Engineer: Which surface does this binder cover? The target is an AMIN-like domain-containing (lipo)protein from Corynebacterium, possibly just one domain of it, and the design is a 65-residue minibinder.

Target sequence: MIPIGMIVGNYDDYDQVTINFAGTNTPEWTAEYIDNPTQQGSGRPIKYDGDHALNLYIKNVAMPFEVGRDDPNLSPVPGIGSAVSEVRSGGTFEGQAQFVIGLKDSKHPYKVHTEQNPTRLIIDVQH

Starting design: SNGTLEFFDVDGHIFAVYFAADRDAVTALRDAAEKMRKLPPSKSRSETIARVERIIAEYEAKLAQ

Predicted complex (target, then binder):
Amino acid sequence: MIPIGMIVGNYDDYDQVTINFAGTNTPEWTAEYIDNPTQQGSGRPIKYDGDHALNLYIKNVAMPFEVGRDDPNLSPVPGIGSAVSEVRSGGTFEGQAQFVIGLKDSKHPYKVHTEQNPTRLIIDVQH
Amino acid sequence: SNGTLEFFDVDGHIFAVYFAADRDAVTALRDAAEKMRKLPPSKSRSETIARVERIIAEYEAKLAQ
């Protein structure tokens, strides 16, 4: 599977980040707060908009060339609510995609789950 | 990337949306529009469907080049 889109929505009590995938596999993920995120492999800093960064790592992601595709080069998506300031791709390295979710003010509580049809990873970030 | 950043207002909830302009994104957008058509109609939902269909047409034109 490969990431193809990002959505940030605002709700009454939380902001929701959605990572959309092409493919039918269930995403395997880890998430942690790391305020100075770095690109996988290169170690270069990833700049983001926000006071804190929630780092999301997703396994079993194909490199674009492995599926005969150009790099999707997902553009950052700005936040529109009280918690999320932006979401951006950190790229894919050795089958692991990285996303950086910039947060306003504090390290907000969050929950992560997956849904199918279509395959997506959903992060609810409390206000 | 050759996608676009789009903003939607659905019943007072704002969504910032980016999809890459590729065939799988077109498929995902088309499926989302079909699922929305199966929900009870509303002005907001009808306007969202129409915008999604315009995005699909723009992406298909890009992919035909």
């Amino acid at each position: 599977m490969i990431p193809i889109g990002m959505i940030v929505g605002n709700y009454d009590d939380y902001d929701q980040v959605t990572i959309n995938f092409a493919g039918t596999n269930t995403p395997e993920w880890t998430a942690e707060y790391i305020d100075n995120p770095t690109q996988q492999g290169s170690g270069r800093p990833i700049k983001y908009d926000g006071d804190h960064a929630l780092n999301l790592y997703i396994k079993n992601v194909a490199m674009p060339f492995e599926v005969g595709r150009d790099d999707p080069n997902l553009s950052p998506v700005p936040g529109i609510g009280s918690a999320v300031s932006e979401v951006r791709s950190g790229g894919t390295f050795e089958g692991q995609a990285q996303f950086v979710i910039g947060l306003k003010d504090s390290k907000h509580p969050y929950k992560v789950h997956t849904e199918q049809n279509p395959t997506r990873l959903i992060i609810d970030v409390q206000h | 990337s050759n996608g676009t950043l789009e903003f939607f207002d659905v019943d007072g909830h704002i969504f910032a949306v980016y999809f890459a302009a590729d065939r799988d994104a077109v498929t995902a957008l088309r499926d989302a529009a079909e699922k929305m058509r199966k929900l009870p109609p509303s002005k907001s939902r009808s306007e969202t469907i129409a915008r999604v269909e315009r995005i699909i047409a723009e992406y298909e034109a890009k992919l035909a080049q």

Analyst: It covers the edge of a target strand running from I4 to N10, the sheet face beside it, and a loop stretching from R69 to I80. The binder's second strand pairs with that edge through backbone hydrogen bonds, its first strand rests on the loop, and its first helix lies over the sheet. All structures and outcomes here are computed predictions, untested by experiment.

Engineer: The starting design is our incumbent, the best so far. What does F15I do to it?

Analyst: It is predicted to weaken binding greatly. Binder F15, on the second strand, lies against target I7, G9 and Y11, and with isoleucine no reliable bound arrangement emerges. A shorter, branched side chain probably cannot replace a flat ring lying over glycine and beside tyrosine.

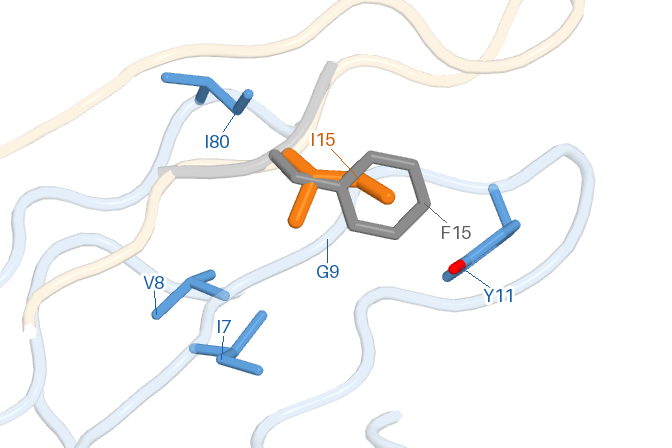
F15I, with the old side chain in gray, the new one in orange, and target I7, G9 and Y11 in blue. Here and below, any dashes link polar atoms that lie close in one sampled model; the description keeps to bonds found in a majority of the models.

Engineer: What about V17Y, on the same strand?

Analyst: Much weaker binding is predicted. Binder V17 makes a compact hydrophobic contact with target I7, whereas the tyrosine variant cannot be placed with confidence. The likely trouble is too much bulk beside the paired strands.

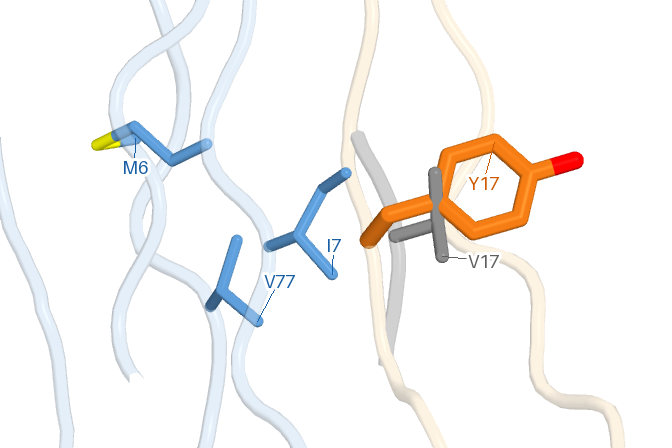
V17Y beside target M6, I7 and V77.

Engineer: How does Y18F fare?

Analyst: Predicted binding is essentially unchanged, so the incumbent stays. Either ring rests on target L74 and S75 while the backbone pairs with target M6. The hydroxyl appears dispensable in this design.

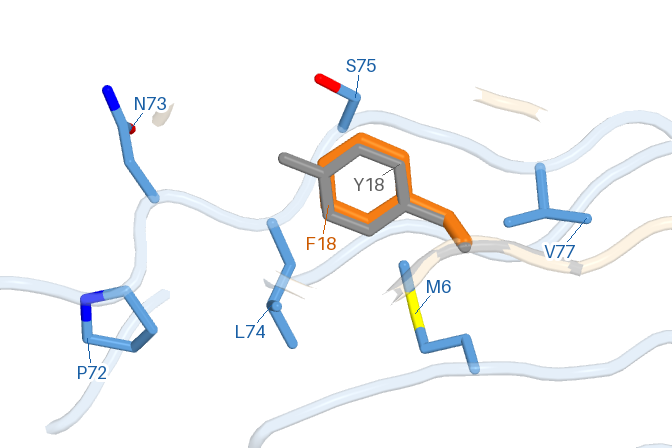
Y18F with target M6, L74 and S75.

Engineer: The next trial combines N2H and F19L. What happens?

Analyst: Together they are predicted to strengthen binding, and both are carried forward. In the binder's opening loop, N2 has no lasting contact, while H2 grazes target N73. On the second strand, F19 touches target I4, G5, I7 and N20, but L19 keeps only N20. Binder Y18 gains hydrogen bonds to the backbone of target P72 and N73, though some contacts elsewhere disappear. A better seat against the loop may explain the gain, but neither mutation can take the credit alone.

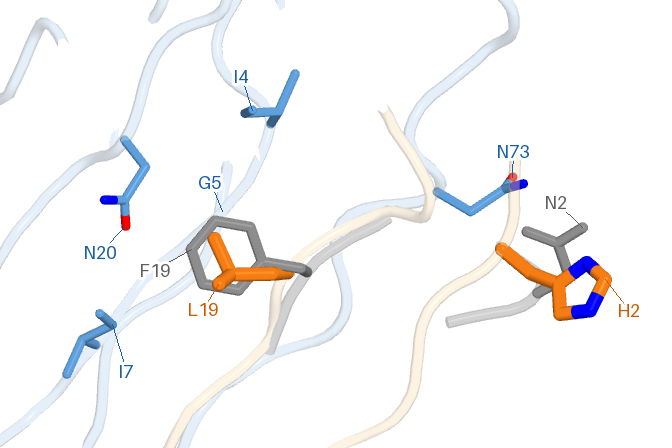
F19L and N2H with target I4, G5, I7, N20 and N73.

Engineer: And H13R on that new incumbent?

Analyst: It is predicted to weaken binding, so histidine stays. Both residues, early in the second strand, hydrogen-bond to the backbone of target N10, and arginine adds packing against target N10 and Y11. The contacts do not explain the loss.

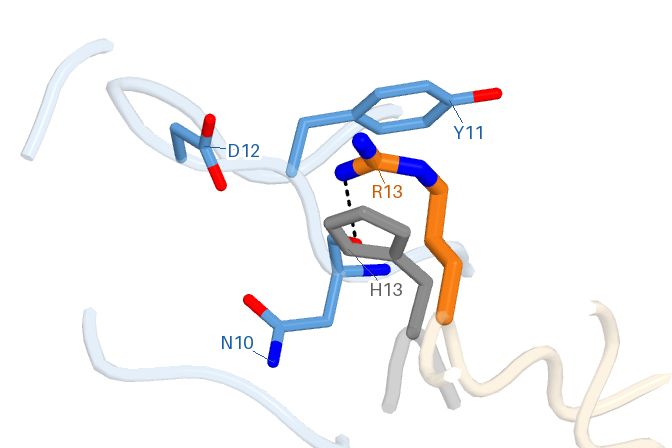
H13R near target N10, Y11 and D12.

Engineer: What comes of D24E, in the first helix?

Analyst: The prediction is weaker binding. Aspartate and glutamate both form a salt bridge with target R69, touch target A22 and hydrogen-bond to the backbone of target G23. With those contacts preserved, the cause is unclear, although the longer side chain may cost more to hold in place.

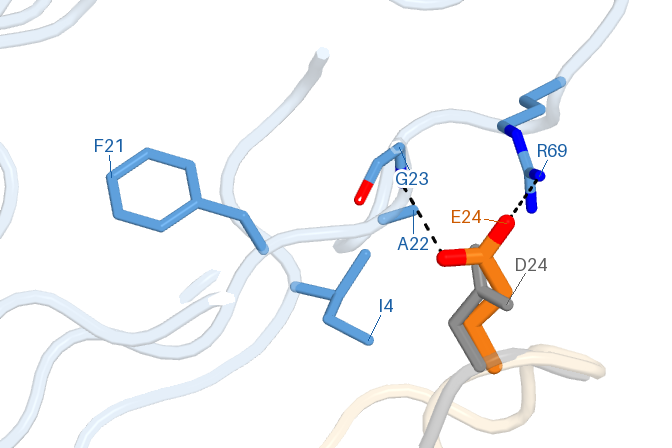
D24E with target A22, G23 and R69.

Engineer: What does F15E do?

Analyst: Binding is expected to weaken sharply. In the incumbent, F15 covers target G9 and Y11, and the glutamate variant has no dependable bound structure. Losing the ring probably matters, and burying a charge there could add to the cost.

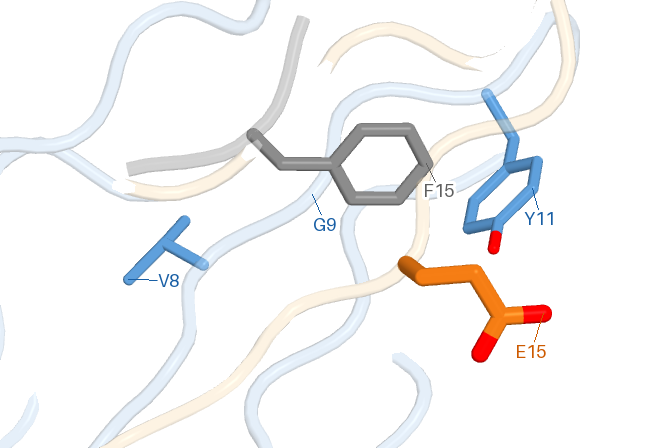
F15E laid onto the earlier design's pose, with target V8, G9 and Y11.

Engineer: And its neighbour, with I14L?

Analyst: This mutation is predicted to weaken binding severely. Binder I14 pairs its backbone with target N10 and sets its side chain against target I80. With leucine, the binder's placement becomes uncertain. Both are hydrophobic and equal in size, so shape is the likely issue: isoleucine branches next to the backbone, which favors a strand.

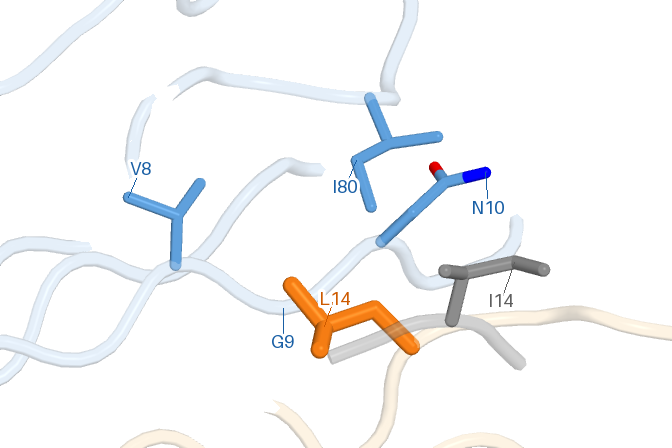
I14L laid onto the earlier design's pose, with target N10 and I80.

Engineer: How do H2N and Y18D do together?

Analyst: They are predicted to weaken binding by a wide margin. Binder H2 only brushes target N73, but Y18 lies along target N73, L74 and S75 and hydrogen-bonds to that loop's backbone. The variant yields no convincing complex. Trading a broad ring for a small acid is a plausible cause, though this trial cannot separate the mutations.

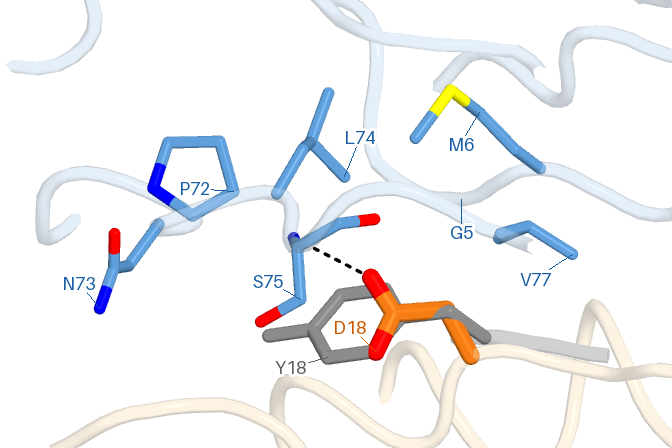
Y18D with target M6, P72, N73, L74 and S75.

Engineer: What about F15L with L19F?

Analyst: Predicted binding is far weaker, and neither is kept. The incumbent's F15 meets target G9 and Y11, and its L19 meets target N20, while the variant finds no trustworthy placement. The earlier replacements of F15 make its missing ring the main suspect, without proving it.

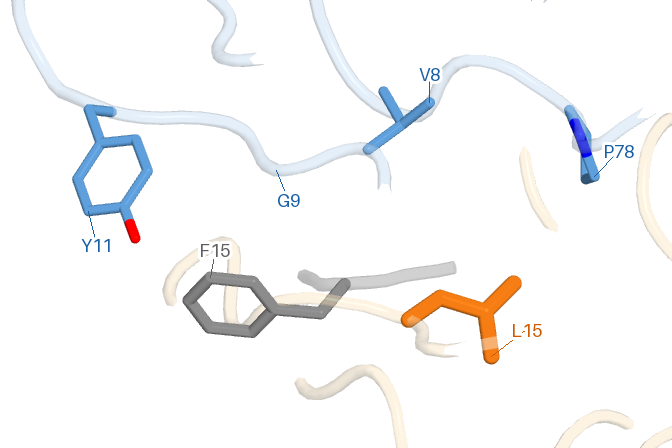
F15L beside target V8, G9 and Y11.

Engineer: Back in the helix, what does A28D do?

Analyst: It leaves predicted binding about level and is not adopted. Binder A28 scarcely reaches target P118. Aspartate hydrogen-bonds to target N20, but binder L19 loses its packing there, and other contacts shift. The gains and losses may simply cancel.

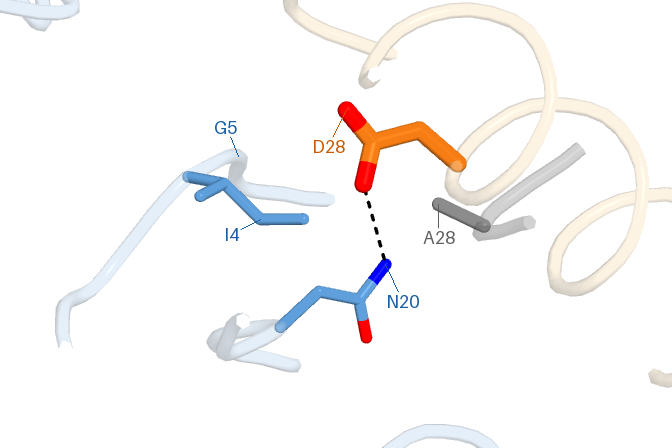
A28D with target I4, G5 and N20, the old binder laid onto the new pose.

Engineer: And V17I?

Analyst: No real change in binding is predicted, so valine remains. Both side chains sit against target I7. Given the tyrosine result, this position seems to accept a little more bulk of the same branched kind, but not a large ring.

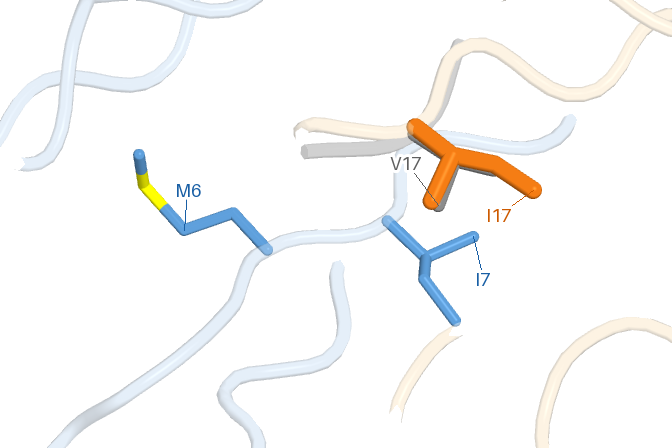
V17I next to target M6 and I7.

Engineer: How does A28L turn out?

Analyst: It is predicted to strengthen binding, and this design becomes the incumbent. Where alanine only skims target P118, leucine reaches from the helix onto target I4, G5, I7 and N20. Glycine has no side chain, so it probably leaves a hollow between the isoleucines that leucine can fill, burying nonpolar surface in a way aspartate cannot.

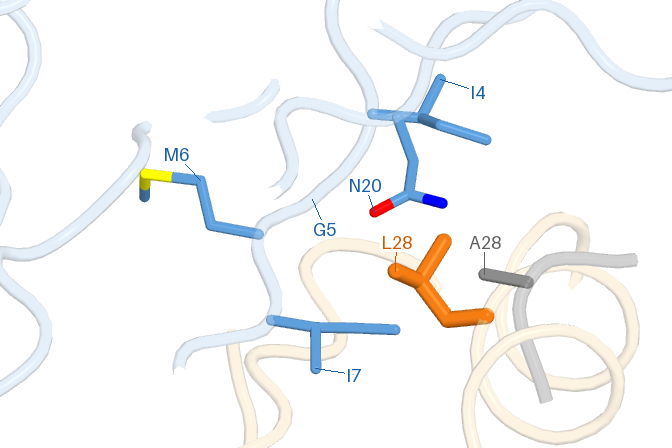
A28L with target I4, G5, I7 and N20, the old binder laid onto the new pose.

Engineer: What does F15H do in that background?

Analyst: A steep weakening of binding is predicted. Binder F15 still leans on target Y11, and the histidine variant has no well-defined position on the target. A ring alone is apparently insufficient, since histidine is smaller and more polar. Every replacement tried here is consistent with a need for phenylalanine's broad, nonpolar face.

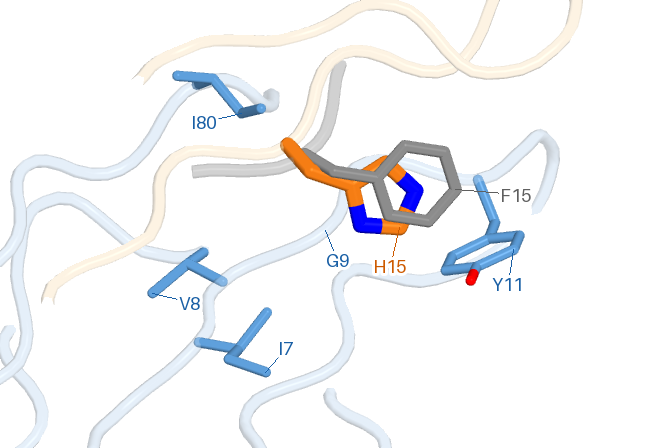
F15H with target I7, G9 and Y11.

Engineer: Further along the helix, what about K35W?

Analyst: It is predicted to weaken binding substantially. Binder K35 lies across target I7 and T18 and hydrogen-bonds to target Q16 and T18. Tryptophan instead touches target Q16 and I122, without those bonds. Lysine seems to suit this mixed patch because its slender carbon chain covers nonpolar surface while its amine reaches polar partners.

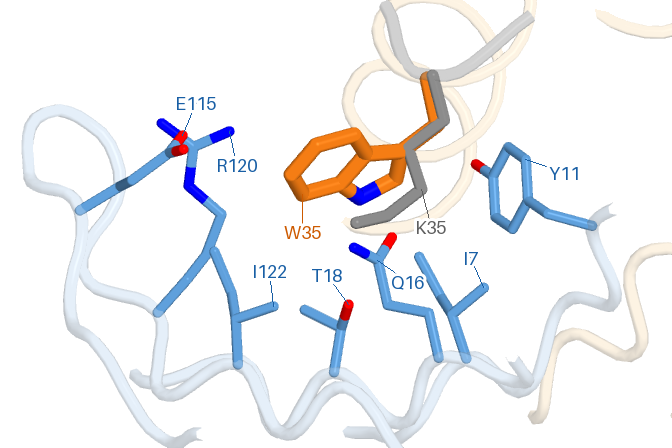
K35W among target I7, Q16, T18 and I122.

Engineer: And K35H?

Analyst: Modelled binding is again much weaker, so lysine stays. Histidine keeps a hydrogen bond to target Q16 but loses target I7 and T18. A new salt bridge between binder K38 and target E115 does not compensate. Both replacements give up the same partners, which suggests that lysine's reach and flexibility matter.

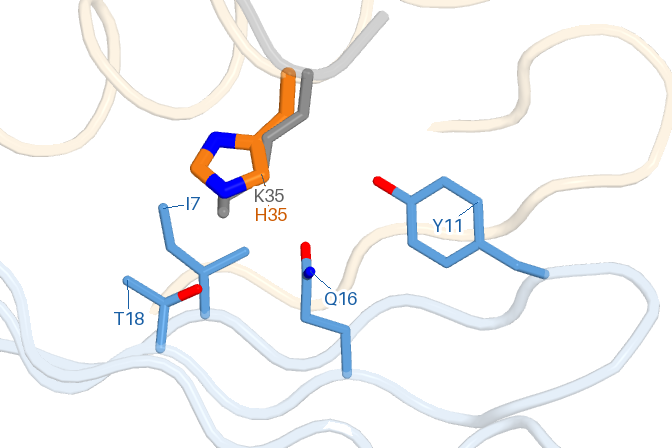
K35H among target I7, Q16 and T18.

Engineer: What is the effect of L28Q?

Analyst: It is expected to weaken binding, and leucine is retained. Glutamine leaves the patch formed by target I4, G5, I7 and N20, instead touching target P118 and hydrogen-bonding to the backbone of target F21. As with aspartate, a polar contact seems worth less here than leucine's hydrophobic fit.

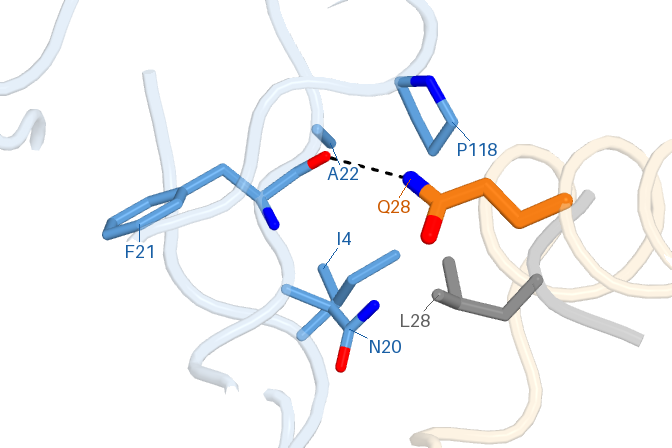
L28Q with target I4, N20, F21 and P118, the old binder laid onto the new pose.

Engineer: What does L19F do by itself?

Analyst: Stronger binding is predicted, and the mutation joins the incumbent. Binder L19 by now has no persistent target contact, and F19 lightly touches target I4 and G5. Elsewhere, the backbones of binder H2 and G12 gain hydrogen bonds to target S75 and N10, respectively, and binder Y18 gains packing on target M6. The direct contact is too slight to explain much, so the ring may help by adjusting how the binder sits. This result also cautions against crediting F19L for the earlier paired gain, although the surroundings now include binder L28.

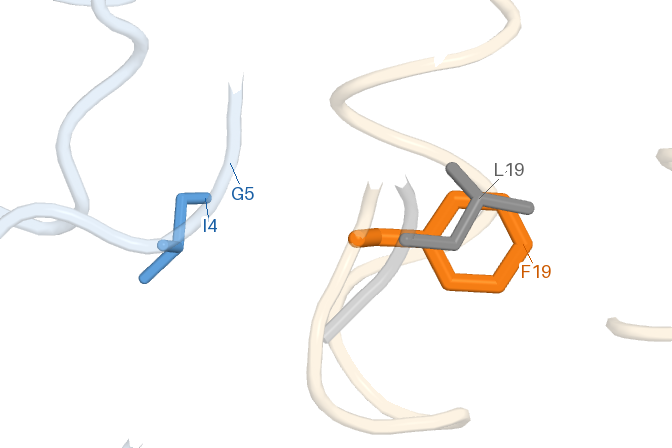
L19F beside target I4 and G5.

Engineer: How about A16V?

Analyst: Predicted binding holds about steady, so alanine stays. Either residue pairs its backbone with target V8. Valine adds contact with target V77 and I80, but binder F7 loses its own contact with I80, so the mutation may merely redistribute packing.

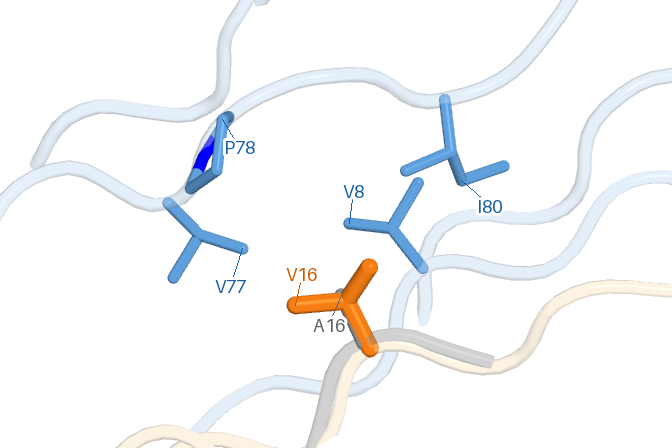
A16V with target V8, V77 and I80.

Engineer: Which design comes out best overall?

Analyst: The incumbent produced by the lone L19F mutation, which is predicted to bind far more strongly than the starting design, with a confidently modelled interface. Because position 19 returns to phenylalanine, it differs from the start only by N2H and A28L.

Final design: SHGTLEFFDVDGHIFAVYFAADRDAVTLLRDAAEKMRKLPPSKSRSETIARVERIIAEYEAKLAQ

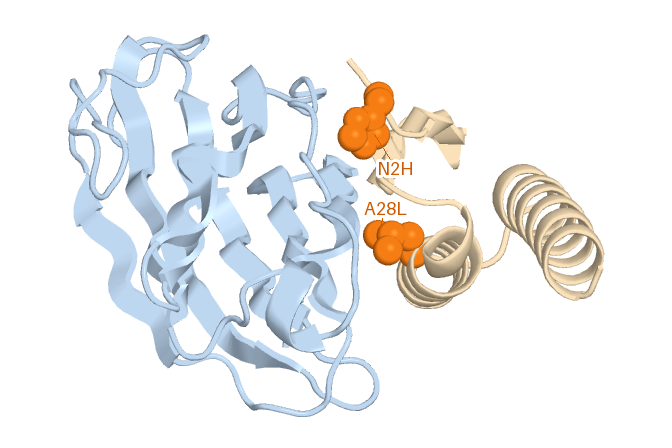
The whole final complex, with the target in pale blue, the binder in pale orange, and the side chains changed by N2H and A28L as orange spheres.

Engineer: So what does this target want from a binder?

Analyst: The predictions favor a strand paired along the target's edge from I4 to N10, carrying closely fitted side chains. On the binder, that means isoleucine at 14 against target I80, phenylalanine at 15 beside target Y11, valine or isoleucine at 17 on target I7, and an aromatic ring at 18 along target L74 and S75. Position 16 accepts alanine or valine. Phenylalanine is preferred to leucine at 19 once L28 is present, and histidine at 2 lies along the target loop, though its own contribution is never isolated.

From the binder's helix, they favor leucine at 28 over target I4, G5 and I7, lysine at 35 reaching target Q16 and T18, and aspartate over glutamate at 24 opposite target R69.

They argue against replacing binder F15, putting leucine at 14 or arginine at 13, introducing rings at 17 or 35, and trading L28 for a polar residue. In these models, an added contact often brings no gain, and even a conservative swap can be costly when it changes a side chain's shape or reach.